# Editing an antibody Fv against the Pseudomonas DNA polymerase V autoproteolytic subunit

Target sequence: MNSISVIGRIRVEPASGLLPVFTSRLSCGFPSPAEDLIEEMSSLDDIAVANPPATYLVRSGGDSMIDAGIWPNDVIVVDRSKKAVNRSIVVAIHEGEFVCKRLVIAGDVVLLCPENTSYSPIVIADKESLIIWGVCTFNLHRLCPV

Starting Fv: VH: QVQLVQSGAEVKKPGSSVKVSCKASGGNFRYFVISWVRQAPGQGLEWMGWIESFIDDTNYAQKFQGRVIITADESSNTAYMELNSLKSEDTAVYYCAKILNPYIDDNAVHSYKVSAIWGQGTMVTVSS VL: DIVLTQTPLSLPVSLGDQASISCRSSQSLVDSDGDNALHWYLQKPGQSPKLLIYKASNRFSGVPDRFSGSGSGTDFTLKISRVEAEDLGVYFCSQTLELFVETFGAGTKLELK

Computed backbone of the complex, before any changes:
């Protein structure tokens, strides 16, 4: 089952600890022997959080969005002030549970579509019952074991 | 059709506390965002804070931070606003209001982000 | 903090008049989606506020078409094409630029001459 759990709201206060941002792109497979100079300092919030008062972190509990790059246990950045449009990845409430799906709006038809061929789209018969909780903007996927 | 019914008028002494209730009927309270707004006699409307019951998340206006506590009880479909250390300046009508759910048109999900469903108001009088 | 300034504070009218109420914001109310986060309410004596116009120009359900809203950025106007007795009361503009936070203008009292 593909549930989402809320971690919390992003703090409004500026994050401490700026991190360098390098100007060179890393090449997958063959690392560059030279790093360019640090061109700027930034926090993770500066990169991933456009709208702090409306931004929440949630944790993915399933794999229905794996083809969109959202894996189980990923942390998703959700902007609750952002307008959801056709093909937005959203957190919605369906059958009393948070779900993460791709919103598809095509005329009178509204679907919550998985990004995984093992799952079927959810057809929204009653548009007034659909609760879009927020729009997913970034995904934090752990690459290194704890 | 969602309705909000608030508790009755209260008379309080300075330094005491008041707790106003806001009971919802219709809709699914678990997913409501409830806003609290007050209006002193002859004055405008002043936002105090909001609560989202489902995730128990709150936000308070800076003026009331430290004096206001907003809570929700899903089992009774009731939101509460408690204001502590009352002063005569806190004499006002206190309203609860529900933020409207988003709506969908052919192109997008639109958030109203507004309070369109209001309780009847609760008069709180603070006098010595 | 965003300050909303309404003018006039009192607007005496005769029934059938056109009425116009201004709301000016200390900052732009255009949100990240490009919408104006400015709304209008009517509060009749002894009642709670009722939503009339949302996002500057959209009439809320059940609101008569004699009410119209216009403006963008910092300057907004509510117009009533033909004032009826049921339209008397205090009109408030509000803004919701921050999620679920709503602040209000001081109000404009629409009253009979």
């Amino acid at each position: 089952m593909n549930s989402i759990s809320v971690i919390g709201r992003i703090r409004v206060e500026p994050a401490s600890g700026l991190l360098p941002v390098f100007t060179s792109r890393l090449s997958c497979g063959f690392p560059s022997p030279a790093e360019d100079l640090i061109e700027e300092m930034s926090s993770l919030d500066d990169i991933a959080v456009a709208n702090p008062p409306a931004t929440y972190l949630v944790r993915s509990g399933g794999d229905s969005m794996i083809d969109a790059g959202i894996w189980p246990n990923d942390v998703i950045v959700v902007d609750r002030s952002k307008k959801a449009v056709n093909r937005s990845i959203v957190v919605a409430i369906h059958e009393g549970e948070f779900v993460c799906k791709r919103l598809v709006i095509a005329g009178d038809v509204v679907l919550l579509c998985p990004e995984n061929t093992s799952y079927s789209p959810i057809v929204i018969a009653d548009k007034e019952s659909l609760i879009i909780w927020g729009v997913c903007t970034f995904n934090l996927h752990r690459l290194c074991p704890v | 059709q969602v309705q909000l019914v608030q508790s009755g008028a209260e008379v309080k002494k300075p330094g005491s506390s008041v707790k106003v209730s806001c009971k919802a009927s219709g809709g699914n309270f678990r997913y409501f965002v409830i806003s609290w707004v007050r209006q002193a006699p002859g004055q405008g409307l002043e936002w105090m804070g909001w609560i989202e019951s489902f995730i128990d998340d709150t936000n308070y206006a800076q003026k009331f931070q430290g004096r206001v506590i907003i809570t929700a009880d899903e089992s009774s479909n009731t939101a509460y606003m408690e204001l502590n250390s009352l002063k005569s300046e806190d004499t006002a009508v206190y309203y609860c209001a529900k933020i409207l759910n988003p709506y969908i048109d052919d192109n997008a999900v639109h958030s109203y982000k507004v309070s369109a469903i209001w309780g009847q108001g609760t008069m709180v009088t603070v006098s010595s | 903090d965003i300050v909303l300034t309404q003018t006039p504070l009192s607007l005496p009218v005769s029934l059938g008049d056109q009425a116009s109420i201004s709301c000016r914001s200390s900052q732009s109310l255009v949100d990240s989606d490009g919408d104006n986060a400015l709304h209008w309410y009517l509060q009749k004596p002894g009642q709670s506020p009722k939503l009339l116009i949302y996002k500057a120009s959209n009439r809320f359900s059940g609101v008569p078409d004699r009410f119209s809203g216009s403006g963008s950025g910092t300057d907004f106007t509510l117009k009533i094409s033909r004032v009826e007795a049921e339209d008397l009361g205090v009109y408030f503009c509000s803004q919701t630029l921050e999620l679920f936070v709503e602040t209000f203008g001081a109000g404009t009292k629409l009253e009979l001459k």

The target was the autoproteolytic subunit of the error-prone translesion DNA polymerase V from Pseudomonas. Its site combined basic residues (Arg9, Arg80, Lys82, Lys83) with hydrophobic ones (Val6, Ile93, Phe98, Ile131, Ile132). The starting Fv formed salt bridges from heavy-chain Glu52 to target Arg80, heavy-chain Asp57 to target Arg9, and light-chain Asp35 to target Lys83, while heavy-chain loops covered the hydrophobic surface.

All structures and binding effects described here were computed, not measured. Numbering is sequential along each chain rather than by an antibody scheme. Each step began from the parent sequence, the best design up to that point.

## Step 1: light-chain p.Ser32Asp and p.Phe100Asp

Light-chain p.Ser32Asp and p.Phe100Asp, applied to the starting Fv, yielded a much looser predicted binder. Asp32 hydrogen-bonded to target Asn51, which serine had only grazed. However, Asp100 gave up the phenylalanine's packing against target Arg80, and heavy-chain hydrogen bonds to target Arg9 and Ser81 disappeared. Added negative charge apparently could not replace an aromatic face, even near arginines. Neither edit was kept.

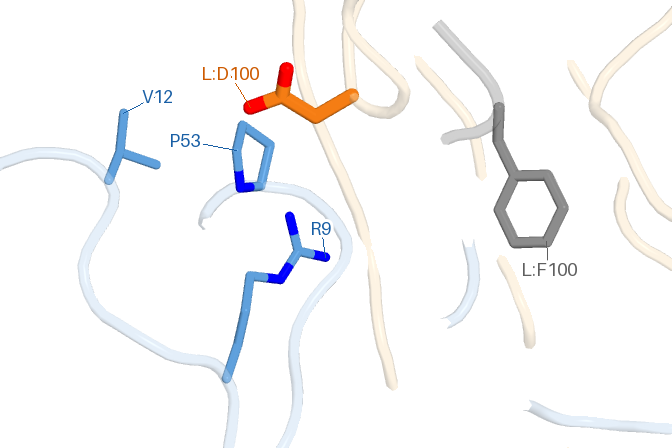
Light-chain p.Phe100Asp, with the old binder laid onto the new pose, the old side chain gray, the new one orange, and target Arg9, Val12 and Pro53 blue. Throughout, dashed lines are the polar contacts of just the one model drawn; the discussion ignores those that don't recur across predictions.

## Step 2: heavy-chain p.Val109Asp and light-chain p.Leu99Tyr

Carrying heavy-chain p.Val109Asp and light-chain p.Leu99Tyr, the Fv was predicted to bind less readily. Val109 had made a backbone hydrogen bond with target Ala84 and rested against target Ala84 and Ile132; Asp109 found no stable partner. Tyr99 kept leucine's contacts with target Ala54 and Arg80 and added Pro53 and Ser81, but the pose shifted, possibly to accommodate the larger ring. The parent sequence stayed.

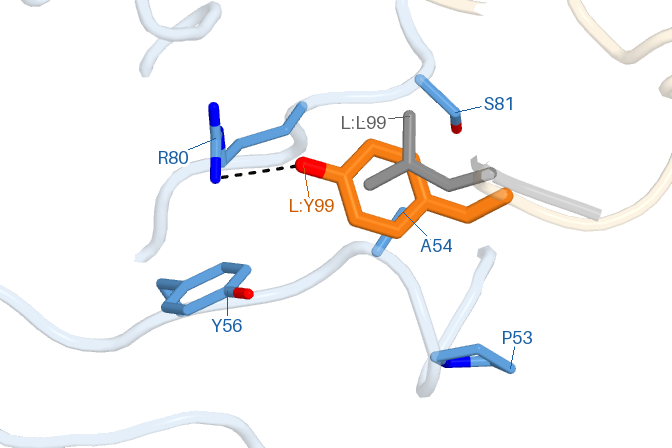
Light-chain p.Leu99Tyr beside target Pro53, Ala54, Arg80 and Ser81.

## Step 3: light-chain p.Asp35Glu and p.Phe100Glu

The light-chain p.Asp35Glu and p.Phe100Glu edits severely compromised predicted affinity and were dropped. No reliable complex emerged, so only the old contacts offered clues. Lengthening Asp35 may have disturbed its salt bridge to target Lys83, while Glu100 removed the ring that had lain against target Arg80.

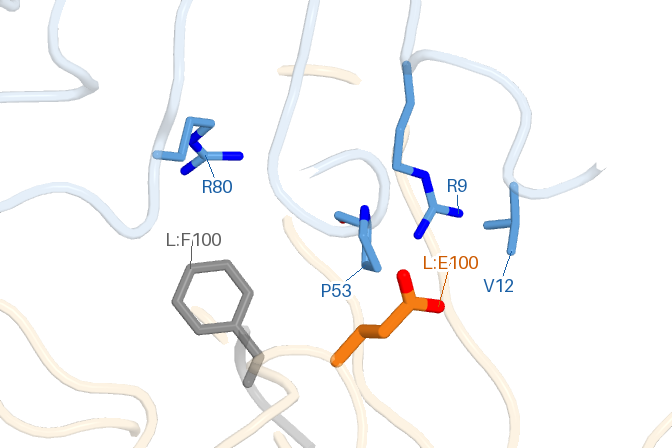
Light-chain p.Phe100Glu laid onto the earlier pose, near target Arg9, Pro53 and Arg80.

## Step 4: heavy-chain p.Asp105Trp and p.His110Asp

With heavy-chain p.Asp105Trp and p.His110Asp, the modelled Fv bound about as strongly as the parent sequence. Asp105 had only brushed target Ile105, whereas tryptophan packed against target Val110 and Lys127. Asp110 largely lost histidine's contact with target Lys83, and heavy-chain Val109 lost its backbone bond to target Ala84. Gains and losses plausibly cancelled, and the edits were not retained.

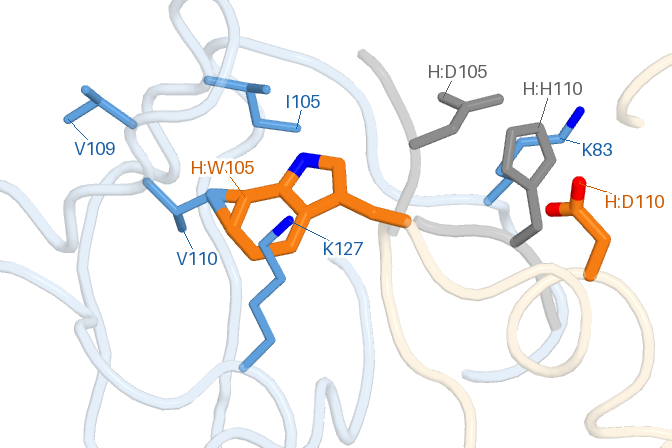
Heavy-chain p.Asp105Trp and p.His110Asp with target Lys83, Ile105, Val110 and Lys127.

## Step 5: heavy-chain p.Glu52Tyr and light-chain p.Asp33Gln

For heavy-chain p.Glu52Tyr with light-chain p.Asp33Gln, the computed verdict was a greatly impaired binder. The variant could not be placed with confidence and was discarded. Glu52 had paired with target Arg80 and hydrogen-bonded to target Trp133, while Asp33 had sat against target Lys82 and Lys83. Removing both acids probably spoiled the charge match with this basic stretch.

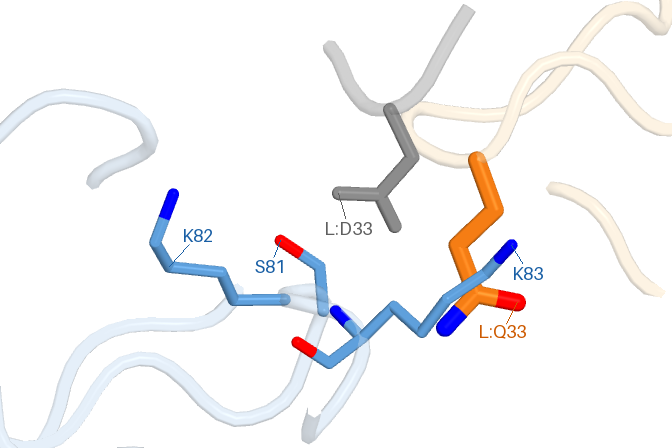
Light-chain p.Asp33Gln beside target Ser81, Lys82 and Lys83.

## Step 6: heavy-chain p.Glu52Pro and p.Ala108Ser

When the Fv took on heavy-chain p.Glu52Pro and p.Ala108Ser, its expected engagement was impaired. Ser108 met target Lys83 and Val85 as alanine had, but proline could supply neither glutamate's salt bridge nor its hydrogen bond. The pose moved, and heavy-chain Tyr31 left target Ile93, Gly96 and Ile131 for Glu128 and Ser129. Position 52 seemed the likelier cause, although it was not tested alone. Both edits were dropped.

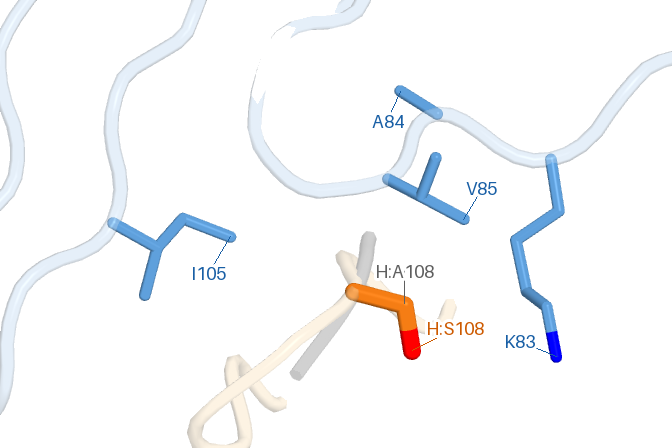
Heavy-chain p.Ala108Ser near target Lys83, Ala84 and Val85.

## Step 7: heavy-chain p.Phe54Tyr and p.Val109Asp

Heavy-chain p.Phe54Tyr and p.Val109Asp yielded a binder predicted to be roughly equivalent to the parent sequence, which remained in place. Tyr54 preserved the aromatic contact with target Phe98. Unlike in step 2, Asp109 kept the backbone bond to target Ala84, and it packed against Lys83 and Ala84. Such a bond can survive a side-chain change, which suggested that the earlier loss was not due to aspartate alone.

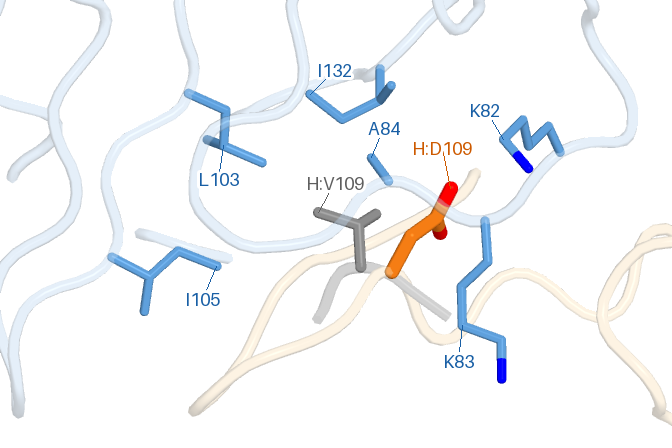
Heavy-chain p.Val109Asp among target Lys83, Ala84 and Ile132.

## Step 8: heavy-chain p.Asp57Arg and light-chain p.Leu99Val

Given heavy-chain p.Asp57Arg and light-chain p.Leu99Val, the Fv was predicted to bind far less readily. No trustworthy pose was obtained, and the pair was set aside. Asp57 had bridged to target Arg9 and hydrogen-bonded to target Tyr56, so arginine there probably turned attraction into repulsion. Valine also shortened the side chain that had reached target Ala54 and Arg80.

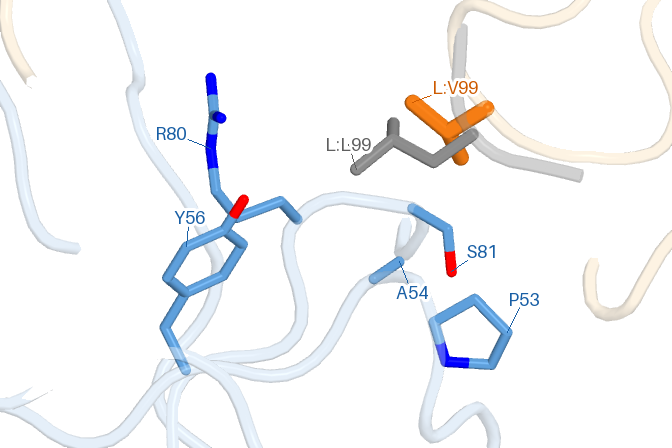
Light-chain p.Leu99Val near target Ala54, Arg80 and Ser81.

## Step 9: heavy-chain p.Tyr31Arg and light-chain p.Leu99Val

The heavy-chain p.Tyr31Arg and light-chain p.Leu99Val edits compromised modelled affinity and were not kept. Arg31 still lay against target Ile93 and Ile131, but the hydrogen bond moved from the target backbone at Gly96 to Ser129. Val99 touched target Ala54 and Ser81 without reaching Arg80, and light-chain Asp35 lost its bridge to target Lys83. This milder loss with the same valine pointed to p.Asp57Arg as the larger problem in step 8.

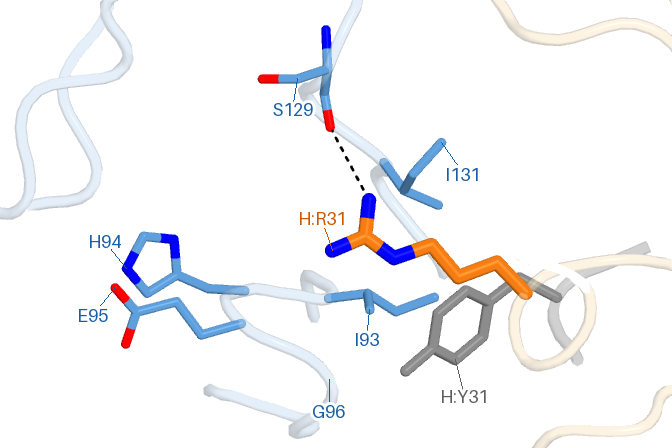
Heavy-chain p.Tyr31Arg with target Ile93, Gly96, Ser129 and Ile131.

## Step 10: heavy-chain p.His110Tyr and p.Ser111Pro

With heavy-chain p.His110Tyr and p.Ser111Pro, the Fv was predicted to bind more strongly than the parent sequence. Tyr110 maintained the contact with target Lys83. Where serine had made no lasting contact, Pro111 packed along target Ser81, Lys82 and Lys83. Light-chain Asp33 gained a salt bridge to target Lys82, although heavy-chain Lys113 lost its hydrogen bond to target Ser81. Proline may have stiffened the loop while offering a compact surface to the lysines' aliphatic stems, but its share was not isolated. Both edits were carried forward.

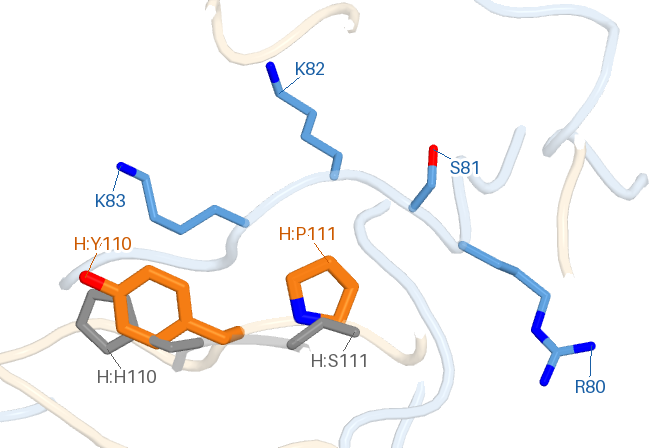
Heavy-chain p.His110Tyr and p.Ser111Pro beside target Arg80 through Lys83.

## Step 11: heavy-chain p.Tyr112Met and light-chain p.Asp33Arg

For heavy-chain p.Tyr112Met with light-chain p.Asp33Arg, the prediction was a severely impaired binder. Its placement was too uncertain to interpret. Tyr112 had lacked a stable target contact, whereas Asp33 had bridged to target Lys82 and hydrogen-bonded to the Lys83 backbone. Repulsion between arginine and those lysines was therefore the more plausible explanation. The parent sequence was unchanged.

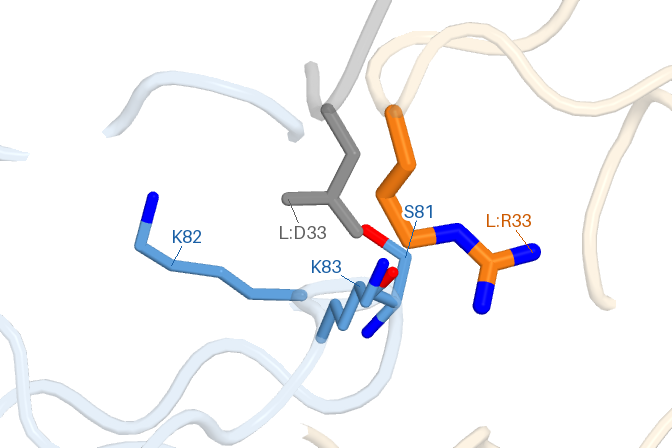
Light-chain p.Asp33Arg near target Ser81, Lys82 and Lys83.

## Step 12: heavy-chain p.Glu52Lys and p.Phe54His

Once the Fv took on heavy-chain p.Glu52Lys and p.Phe54His, its predicted engagement fell sharply. Again there was no dependable pose. Lysine put a positive charge where glutamate had paired with target Arg80. Histidine was also smaller and more polar than the phenylalanine that had covered target Ile93, Gly96 and Phe98. Either could have contributed, and neither was retained.

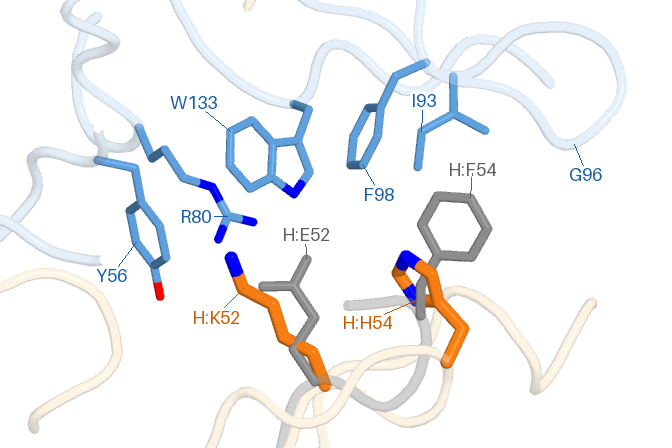
Heavy-chain p.Glu52Lys and p.Phe54His laid onto the earlier pose, with target Arg80, Ile93, Phe98 and Trp133.

## Step 13: heavy-chain p.Tyr103Phe and light-chain p.Ser32Arg

Heavy-chain p.Tyr103Phe and light-chain p.Ser32Arg, applied to the parent sequence, yielded a tighter predicted binder. Ser32 had only skimmed target Asn51 and Asp79; the longer arginine packed against Asn51 and hydrogen-bonded to the target backbone at Ala50. That extra reach may have helped. Neither residue at heavy-chain position 103 held a target contact, so any effect there went unexplained. Elsewhere, heavy-chain Tyr31 exchanged target Ile131 for Phe98. Both edits entered the parent sequence.

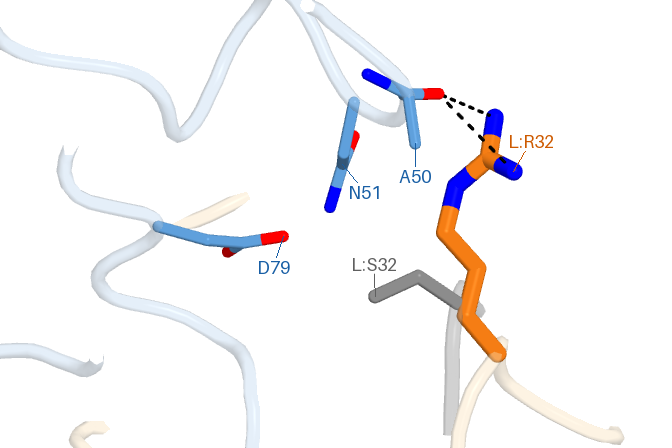
Light-chain p.Ser32Arg beside target Ala50, Asn51 and Asp79.

## Step 14: heavy-chain p.Pro111Phe and light-chain p.Arg32Ser

The heavy-chain p.Pro111Phe and light-chain p.Arg32Ser edits greatly compromised computed affinity. Phe111 touched target Lys82 and Ile132 but lacked proline's contacts with Ser81 and Lys83. Heavy-chain Asn101, Pro102 and Tyr112 lost their packing against target Ile131, Ile132 and Trp133, suggesting a rearranged loop. Serine also surrendered the hydrogen bond to target Ala50. The two effects could not be separated, and both edits were rejected.

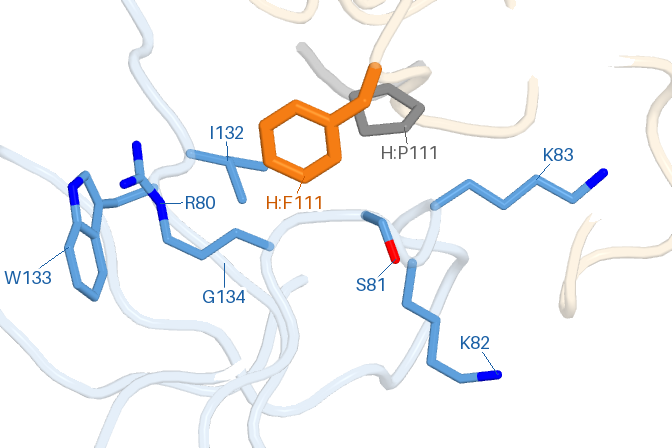
Heavy-chain p.Pro111Phe among target Ser81, Lys82, Lys83, Ile132 and Trp133.

## The resulting design

The best design came from step 13 and was predicted to bind far better than the starting Fv. It carried heavy-chain p.Tyr103Phe, p.His110Tyr and p.Ser111Pro, plus light-chain p.Ser32Arg.

Final Fv: VH: QVQLVQSGAEVKKPGSSVKVSCKASGGNFRYFVISWVRQAPGQGLEWMGWIESFIDDTNYAQKFQGRVIITADESSNTAYMELNSLKSEDTAVYYCAKILNPFIDDNAVYPYKVSAIWGQGTMVTVSS VL: DIVLTQTPLSLPVSLGDQASISCRSSQSLVDRDGDNALHWYLQKPGQSPKLLIYKASNRFSGVPDRFSGSGSGTDFTLKISRVEAEDLGVYFCSQTLELFVETFGAGTKLELK

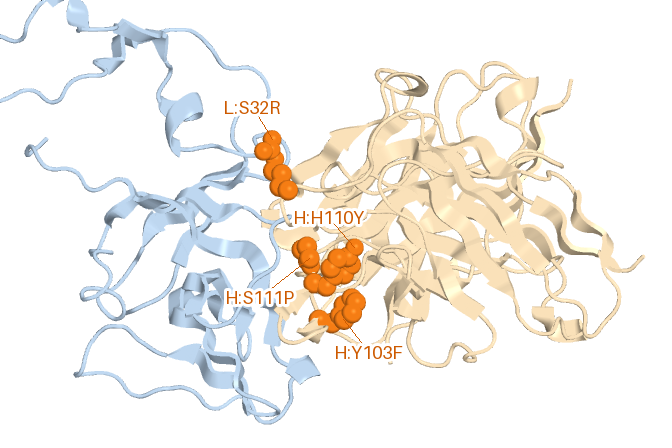
The final complex, with the target pale blue, the binder pale orange, and side chains that differ from the start as orange spheres.

## What this target wants from a binder

Because edits came in pairs, preferences at single positions remained inferences. The predictions favored precisely placed acids: heavy-chain Glu52 facing target Arg80, heavy-chain Asp57 facing target Arg9, and light-chain Asp33 and Asp35 facing target Lys82 and Lys83.

Around these, they favored aromatic heavy-chain residues 31 and 54 near target Phe98, and light-chain Leu99 against target Ala54 and Arg80. The improved designs added compact heavy-chain Pro111 along target Ser81 to Lys83, then a long hydrogen-bond donor, light-chain Arg32, at target Ala50. Heavy-chain position 109 appeared to accept valine or aspartate, each able to pair its backbone with target Ala84.

The predictions argued against removing or reversing the paired acids, placing a bulky ring at heavy-chain position 111, or exchanging light-chain Phe100 for an acid. Although the site was basic, no variant that added negative charge improved predicted binding.